Client: The target is a profilin-like protein from Salvia: MWLQSFLEEQLRSEIGDGLFLNSIAIVGQDGSVLAQTINFPNLKPNEVTSMMNEFDNPGSLAPTGLHIGGSSYFVIRGEAGAVIRGTGKNIGHNVTIKKTTLGLIIGIYEAVINSPAPGNMVVEEMGDYLIQQGL

The starting design is an 85-residue minibinder: MSKKASIEEIISLAEELLEANKGNPRRQKRIRNLIYWLRTAPEEFIPIVIFFFYLIVKYQRKKDEKAGKSTEAADRLLAALKTRI

Predicted starting complex, target first:
């Protein structure tokens, strides 16, 4: 409740020079949603399981695509065991998933021309920071 | 000799940043909201508030630097925030 309200407020404005995150979720190792913005898609348990399996077995999502709330994404270049990146059917609609100690962070965003801090960097930096905190 | 800034030190520096931004009510509102969230955060969530505070002030500083404006207040706050990152 508190963390959701905080995240909702922070995402109402650009973080910097045209960078916006549309929605964010923090998900535990057991697949439970620890926090999310209200507009984040309803994650299905099998979708979280598939994300965790991709971290353990890179390439497993390529045949089926990445699914978040039933929406399909093409998996694009990521970092094996650490980061999954996906692109939706709309140009510039992207997702980044960062594995953390507690689970994972999922950020959904639109790529913005001339943005100095792409949306994937915010999600990945937040994940790196949470790992440093033991989360 | 602690290197880690206290929450009280961070809030004090954020109040100096408010003063430095008297001509920018939108920026002041955002800084006040971050102070509110930092004061009310449960212990386990303080790190995520610090992370967002750092990001937001960093980008405000970058904009001020490009405009040739003083960044002294932002630099002091960023230095304190960075001790907790």
């Amino acid at each position: 409740m508190w963390l959701q309200s905080f995240l909702e407020e922070q995402l109402r404005s650009e973080i910097g020079d045209g960078l916006f995150l549309n929605s964010i979720a923090i998900v535990g190792q057991d697949g439970s949603v620890l926090a999310q913005t209200i507009n984040f898609p309803n994650l299905k348990p099998n979708e979280v399981t598939s994300m965790m399996n991709e971290f353990d077995n890179p390439g497993s999502l390529a045949p089926t695509g990445l699914h978040i709330g039933g929406s399909s994404y093409f998996v694009i270049r990521g970092e094996a065991g650490a980061v999954i990146r996906g692109t939706g059917k709309n140009i510039g609609h992207n997702v980044t998933i960062k594995k953390t100690t507690l689970g994972l962070i999922i950020g959904i965003y639109e790529a913005v021309i001339n943005s100095p801090a792409p949306g994937n960097m915010v999600v990945e930096e937040m994940g790196d920071y949470l790992i440093q905190q033991g989360l | 000799m602690s290197k880690k800034a206290s929450i009280e030190e961070i809030i004090s520096l954020a109040e100096e940043l408010l003063e430095a931004n008297k001509g920018n009510p939108r920026r002041q509102k955002r800084i006040r909201n971050l102070i509110y969230w930092l004061r009310t955060a449960p212990e386990e969530f303080i790190p995520i508030v610090i992370f967002f505070f750092y990001l937001i002030v960093k980008y405000q500083r970058k904009k001020d630097e490009k405009a040739g404006k003083s960044t002294e207040a932002a630099d002091r706050l960023l230095a304190a925030l960075k001790t907790r990152i």

Where do they meet?

Consultant: Binder helices 2 and 3 and their connecting loop cover two target helices, one bearing W2, F6 and E9, the other M126 and Y129, and reach a target loop around E14. Every structure and binding effect here is a computational prediction, not a measurement.

Client: Would the W37->M/P42->I mutant be preferred over the starting design?

Consultant: No, it is predicted to bind far worse, with no reliable placement. Originally W37 covers target W2, S5, F6 and E9, and P42 touches W2. Losing the broad ring or the loop's rigidity could be responsible.

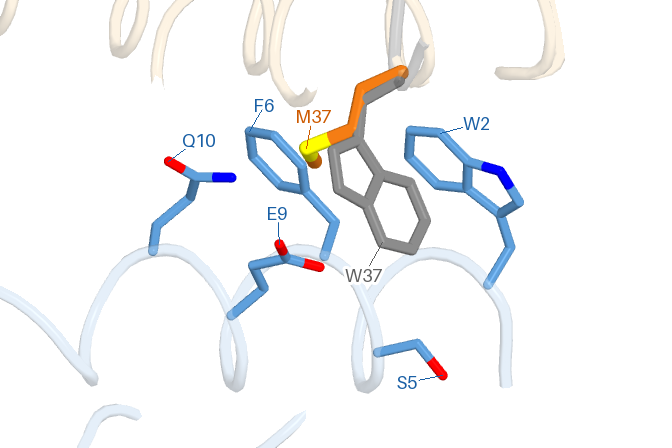
W37->M overlaid on the earlier pose near target W2, F6 and E9, with the old side chain gray, the new orange and target residues blue. These views use one predicted model apiece and draw its polar contacts as dashes; the description keeps to bonds found in a majority of the models.

Client: Does F45->Y leave affinity intact?

Consultant: Predicted affinity actually increases, making this the incumbent, the best design so far. Either ring lies against target W2 and L3. Binder K63 gains contact with target D17, but nothing clearly explains the hydroxyl's benefit.

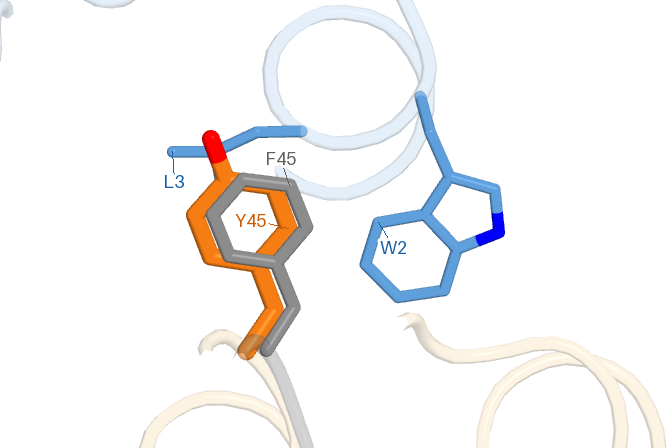
F45->Y beside target W2 and L3.

Client: Does Y59->A help or hurt?

Consultant: It helps in the prediction and is kept. The tyrosine touches target D17 and P116; alanine meets E14 instead, while binder I56 reaches target S13. A small side chain may let helix 3 settle against this loop.

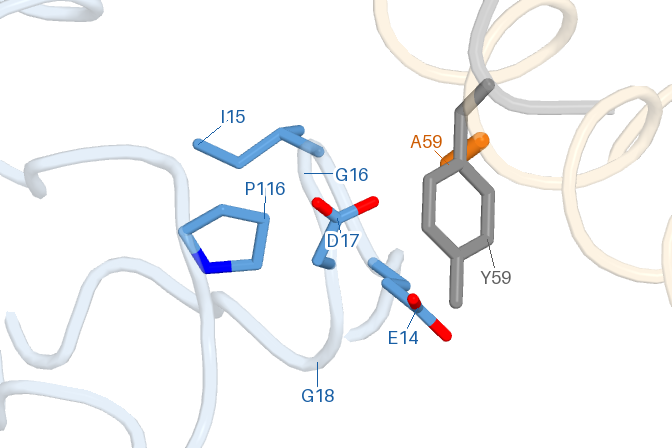
Y59->A near target E14, D17 and P116.

Client: Does A41->I bind more tightly than the incumbent?

Consultant: No, modelled binding is weaker. This loop position trades target W2 for F6, and neighboring T40 loses its hydrogen bonds to W2, suggesting the extra bulk disturbs the fit around that tryptophan.

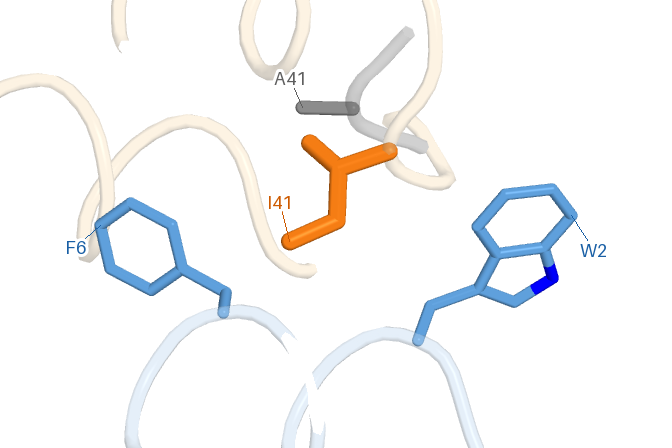
A41->I beside target W2 and F6.

Client: Would P47->Q/I48->V be preferred?

Consultant: No, the incumbent is expected to bind better. Glutamine adds a hydrogen bond to target Y129, but the shorter valine keeps only F6 and loses L130. The binder shifts, breaking T40's bonds to target W2. Neither mutation can be blamed alone.

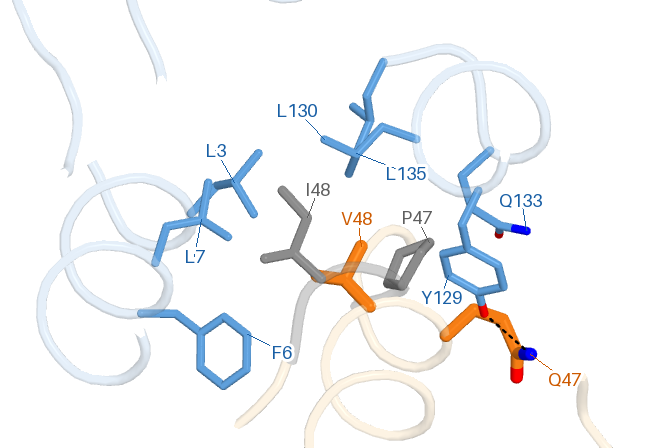
P47->Q/I48->V near target F6, Y129 and L130.

Client: Does P47->F preserve affinity?

Consultant: No, computed affinity drops. Phenylalanine adds target L130 and L135 to proline's Y129 and Q133, yet binder I48 loses L130 and T40 loses its bonds to W2. Compact proline, early in helix 3, probably suits its neighbors better.

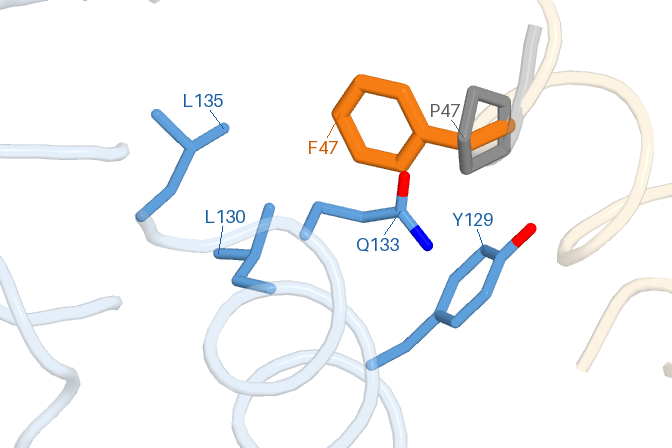
P47->F among target Y129, L130, Q133 and L135.

Client: Does Y54->F/K63->R help or hurt?

Consultant: It is predicted to help, and both carry forward. Neither ring at 54 contacts the target consistently, and arginine keeps lysine's salt bridge to target E14. The contacts don't reveal which mutation matters.

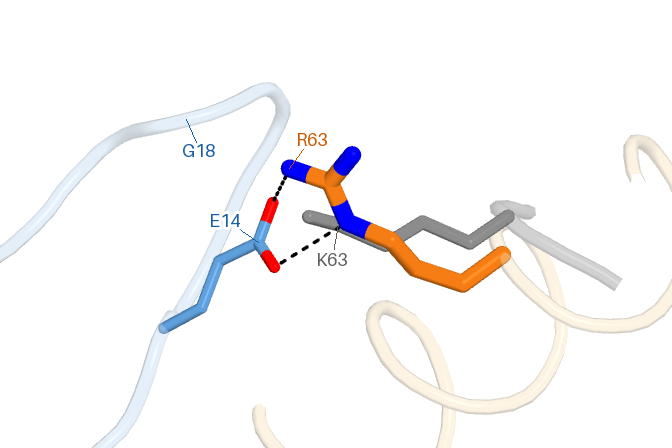
K63->R near target E14 and G18.

Client: Is binding tighter with I48->T?

Consultant: No, it is predicted to be much weaker. Threonine retains target F6 but loses L130, and the binder shifts, as in the valine mutant. Spanning the two target helices seems to require isoleucine's nonpolar reach.

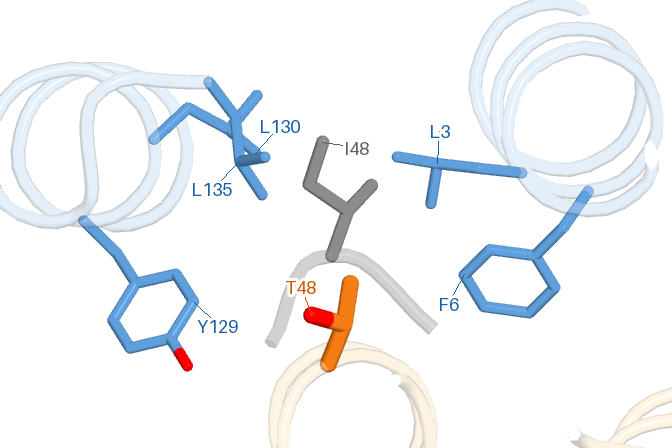
I48->T near target F6 and L130.

Client: Would F52->A beat the incumbent?

Consultant: No, predicted binding is far worse, with no dependable pose. F52 nestles among target F6, L7, Q10, L21 and M126, and a methyl group presumably leaves that largely hydrophobic pocket empty.

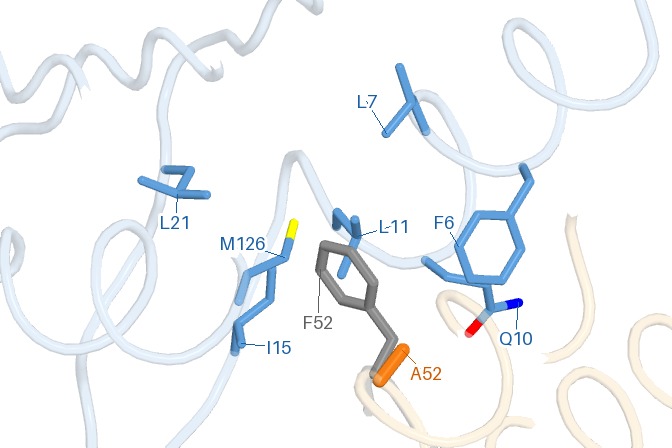
F52->A amid target F6, L7, Q10, L21 and M126.

Client: Does affinity survive I56->H?

Consultant: No, modelled affinity falls sharply. Isoleucine rests against target S13; histidine instead hydrogen-bonds to Q10 and touches L19. Binder F52, L55 and A59 each lose a loop contact, so the polar ring may unseat this stretch.

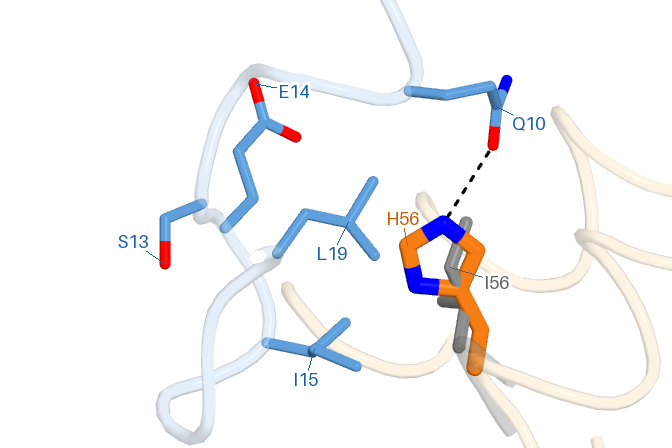
I56->H near target Q10, S13 and L19.

Client: Does N33->R/Y45->F/F51->Y help or hurt?

Consultant: It helps, by prediction, and becomes the incumbent. Arginine replaces a hydrogen bond to target E9 with a salt bridge, and binder W37 also bonds to E9. The restored F45 still meets target W2 and L3, while Y51 keeps E125, M126 and Y129. This mutant alone can't apportion credit.

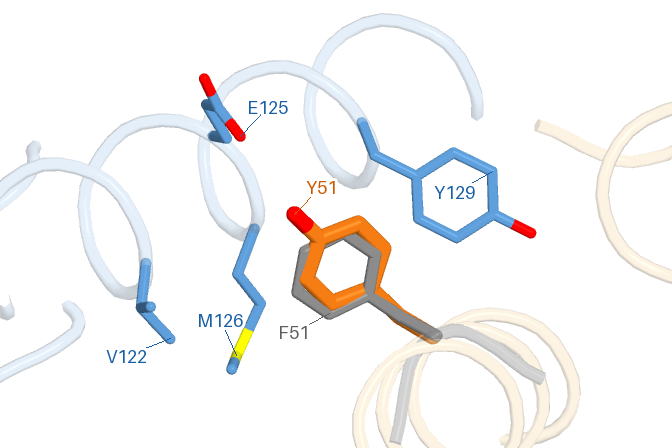
F51->Y beside target E125, M126 and Y129.

Client: Does R63->N tighten binding?

Consultant: No, computed binding is much weaker. Short, neutral asparagine gives up the salt bridge to target E14 and finds no lasting replacement. This acidic loop apparently favors a long, positive side chain.

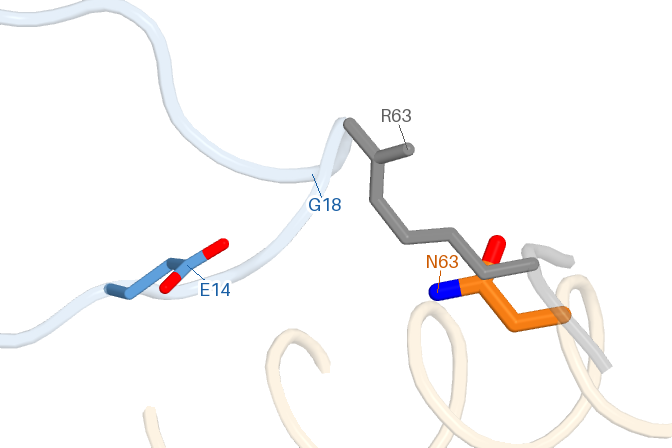
R63->N near target E14 and G18.

Client: Would I56->P be preferred?

Consultant: No, the incumbent is predicted to bind far better. Isoleucine's contact with target S13 dwindles to a graze of S13 and E14. Proline also lacks a backbone NH and may distort the middle of helix 3.

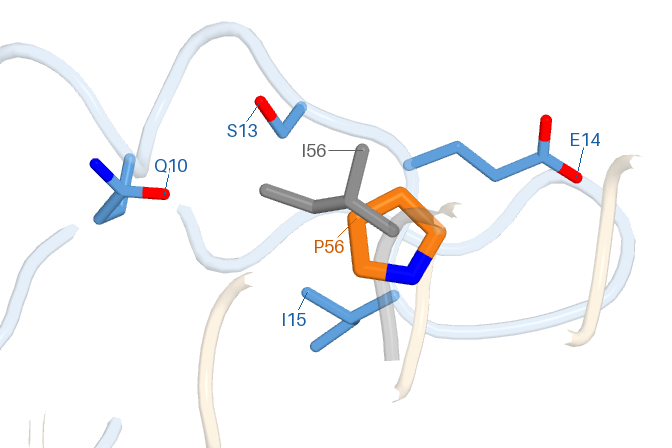
I56->P near target S13 and E14.

Client: Does L34->F leave affinity intact?

Consultant: No, predicted affinity drops steeply. Leucine in helix 2 only brushes target Q10, whereas phenylalanine presses against F6 and Q10, and binder R30 loses packing with target R12. Crowding is a plausible cause.

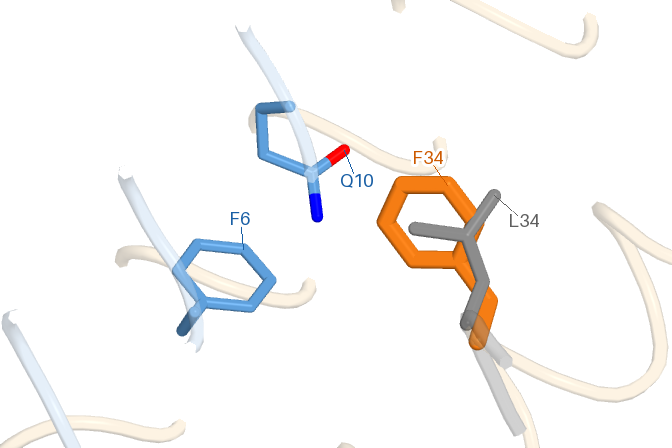
L34->F beside target F6 and Q10.

Client: Does R33->N help or hurt?

Consultant: Neither, as modelled, so R33 stays. Asparagine still touches target E9, with a hydrogen bond replacing the salt bridge, though binder W37 loses its own bond there. The charge looks dispensable, which points to positions 45 and 51 for the triple mutant's gain.

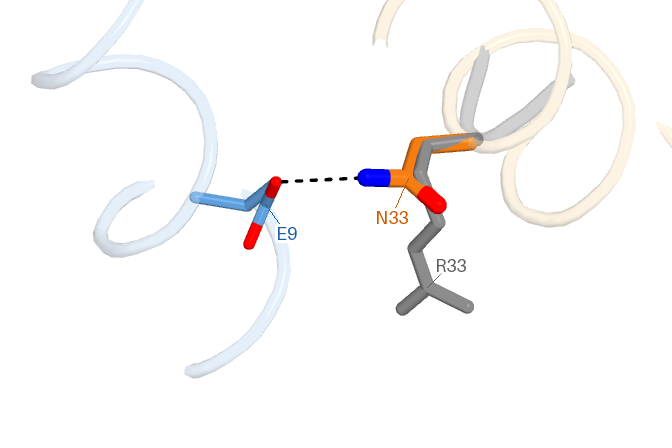
R33->N beside target E9.

Client: Does R30->L/P47->T/F52->H bind more tightly?

Consultant: No, binding is expected to be far weaker, and no convincing pose emerges. Leucine cannot replace R30's hydrogen bond to the backbone of target R12, threonine removes the proline beside target Y129, and histidine brings polarity to F52's pocket. Any could contribute.

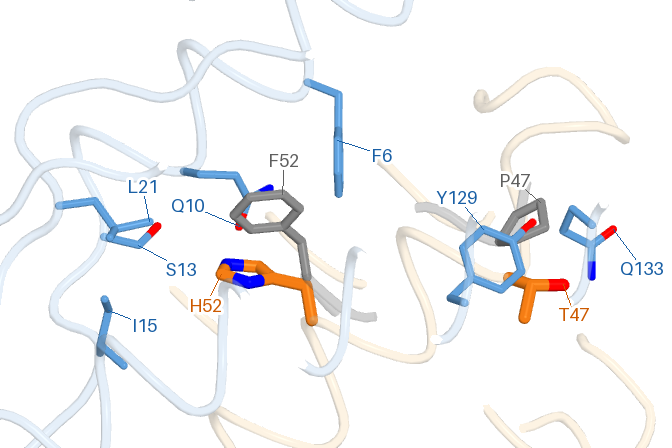
P47->T/F52->H near target F6, Q10, L21 and Y129.

Client: Would P47->F be preferred on the present incumbent?

Consultant: No, it is predicted to be far worse. Proline now touches target Y129, Q133 and L135, and phenylalanine keeps only Y129. Binder R30 and I56 lose contacts too, again suggesting that bulk here disturbs the wider fit.

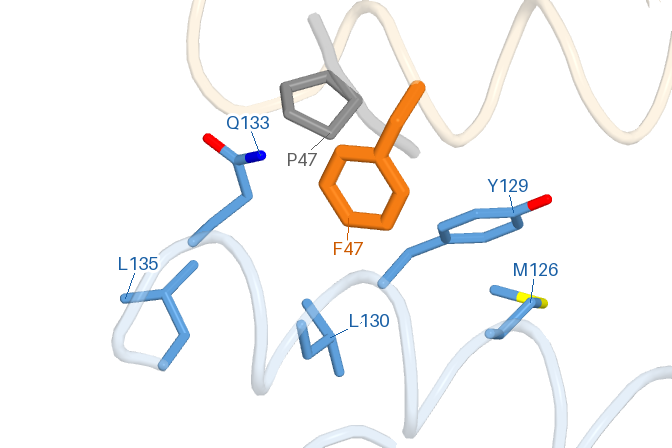
P47->F near target Y129, Q133 and L135.

Client: Does A41->E/I48->F/R63->M preserve affinity?

Consultant: No, predicted affinity falls heavily, without a trustworthy placement. The mutations put charge where alanine meets target W2, enlarge the residue between F6, M126 and L130, and remove E14's positive partner. Their effects can't be separated.

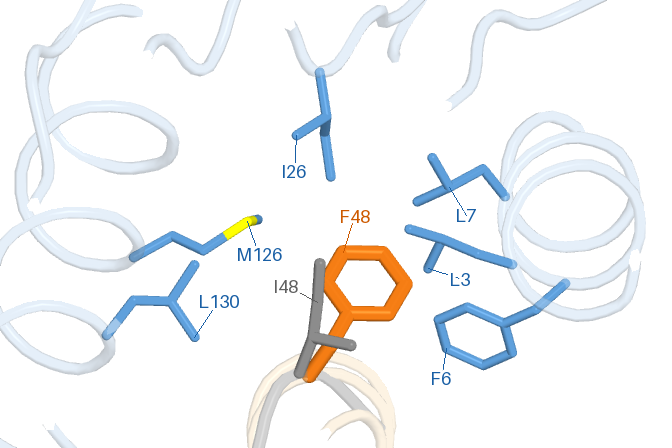
I48->F overlaid on the earlier pose near target F6, M126 and L130.

Client: Which design is best overall?

Consultant: The one carrying N33->R/F51->Y/Y54->F/Y59->A/K63->R, with F45 restored. It is predicted to bind far better than the start, through a confidently modelled interface.

Its sequence is: MSKKASIEEIISLAEELLEANKGNPRRQKRIRRLIYWLRTAPEEFIPIVIYFFFLIVKAQRKRDEKAGKSTEAADRLLAALKTRI

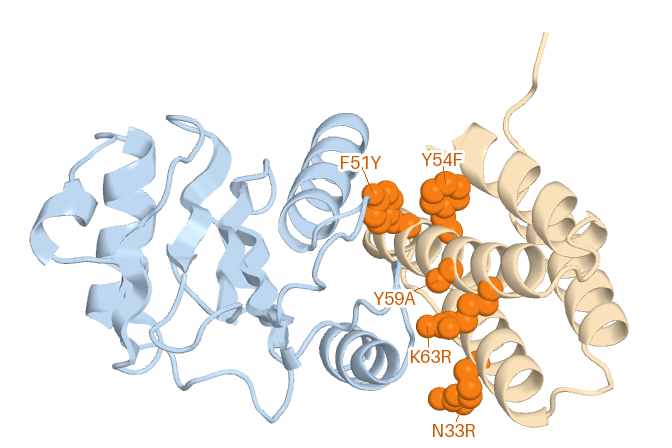
The final complex, with the target pale blue, the binder pale orange and side chains that differ from the start as orange spheres.

Client: What does this target want from a binder?

Consultant: The predictions favor a closely fitted hydrophobic center: F52 in the pocket by target F6 and M126, I48 spanning F6 and L130, and compact P47 with aromatic Y51 against Y129. Around target W2, they favor retaining W37, T40's hydrogen bonds, small A41, P42 and an aromatic ring at 45.

Along the target's acidic loop, they favor nonpolar I56, small A59 and a long, positive residue at 63 for E14. Binder position 33 can meet target E9 with arginine or asparagine.

They disfavor added bulk at binder positions 34, 41 and 47, shrinking 48 or 52, histidine or proline at 56, and losing the charge at 63. A new contact is a poor bargain when established ones are lost with it.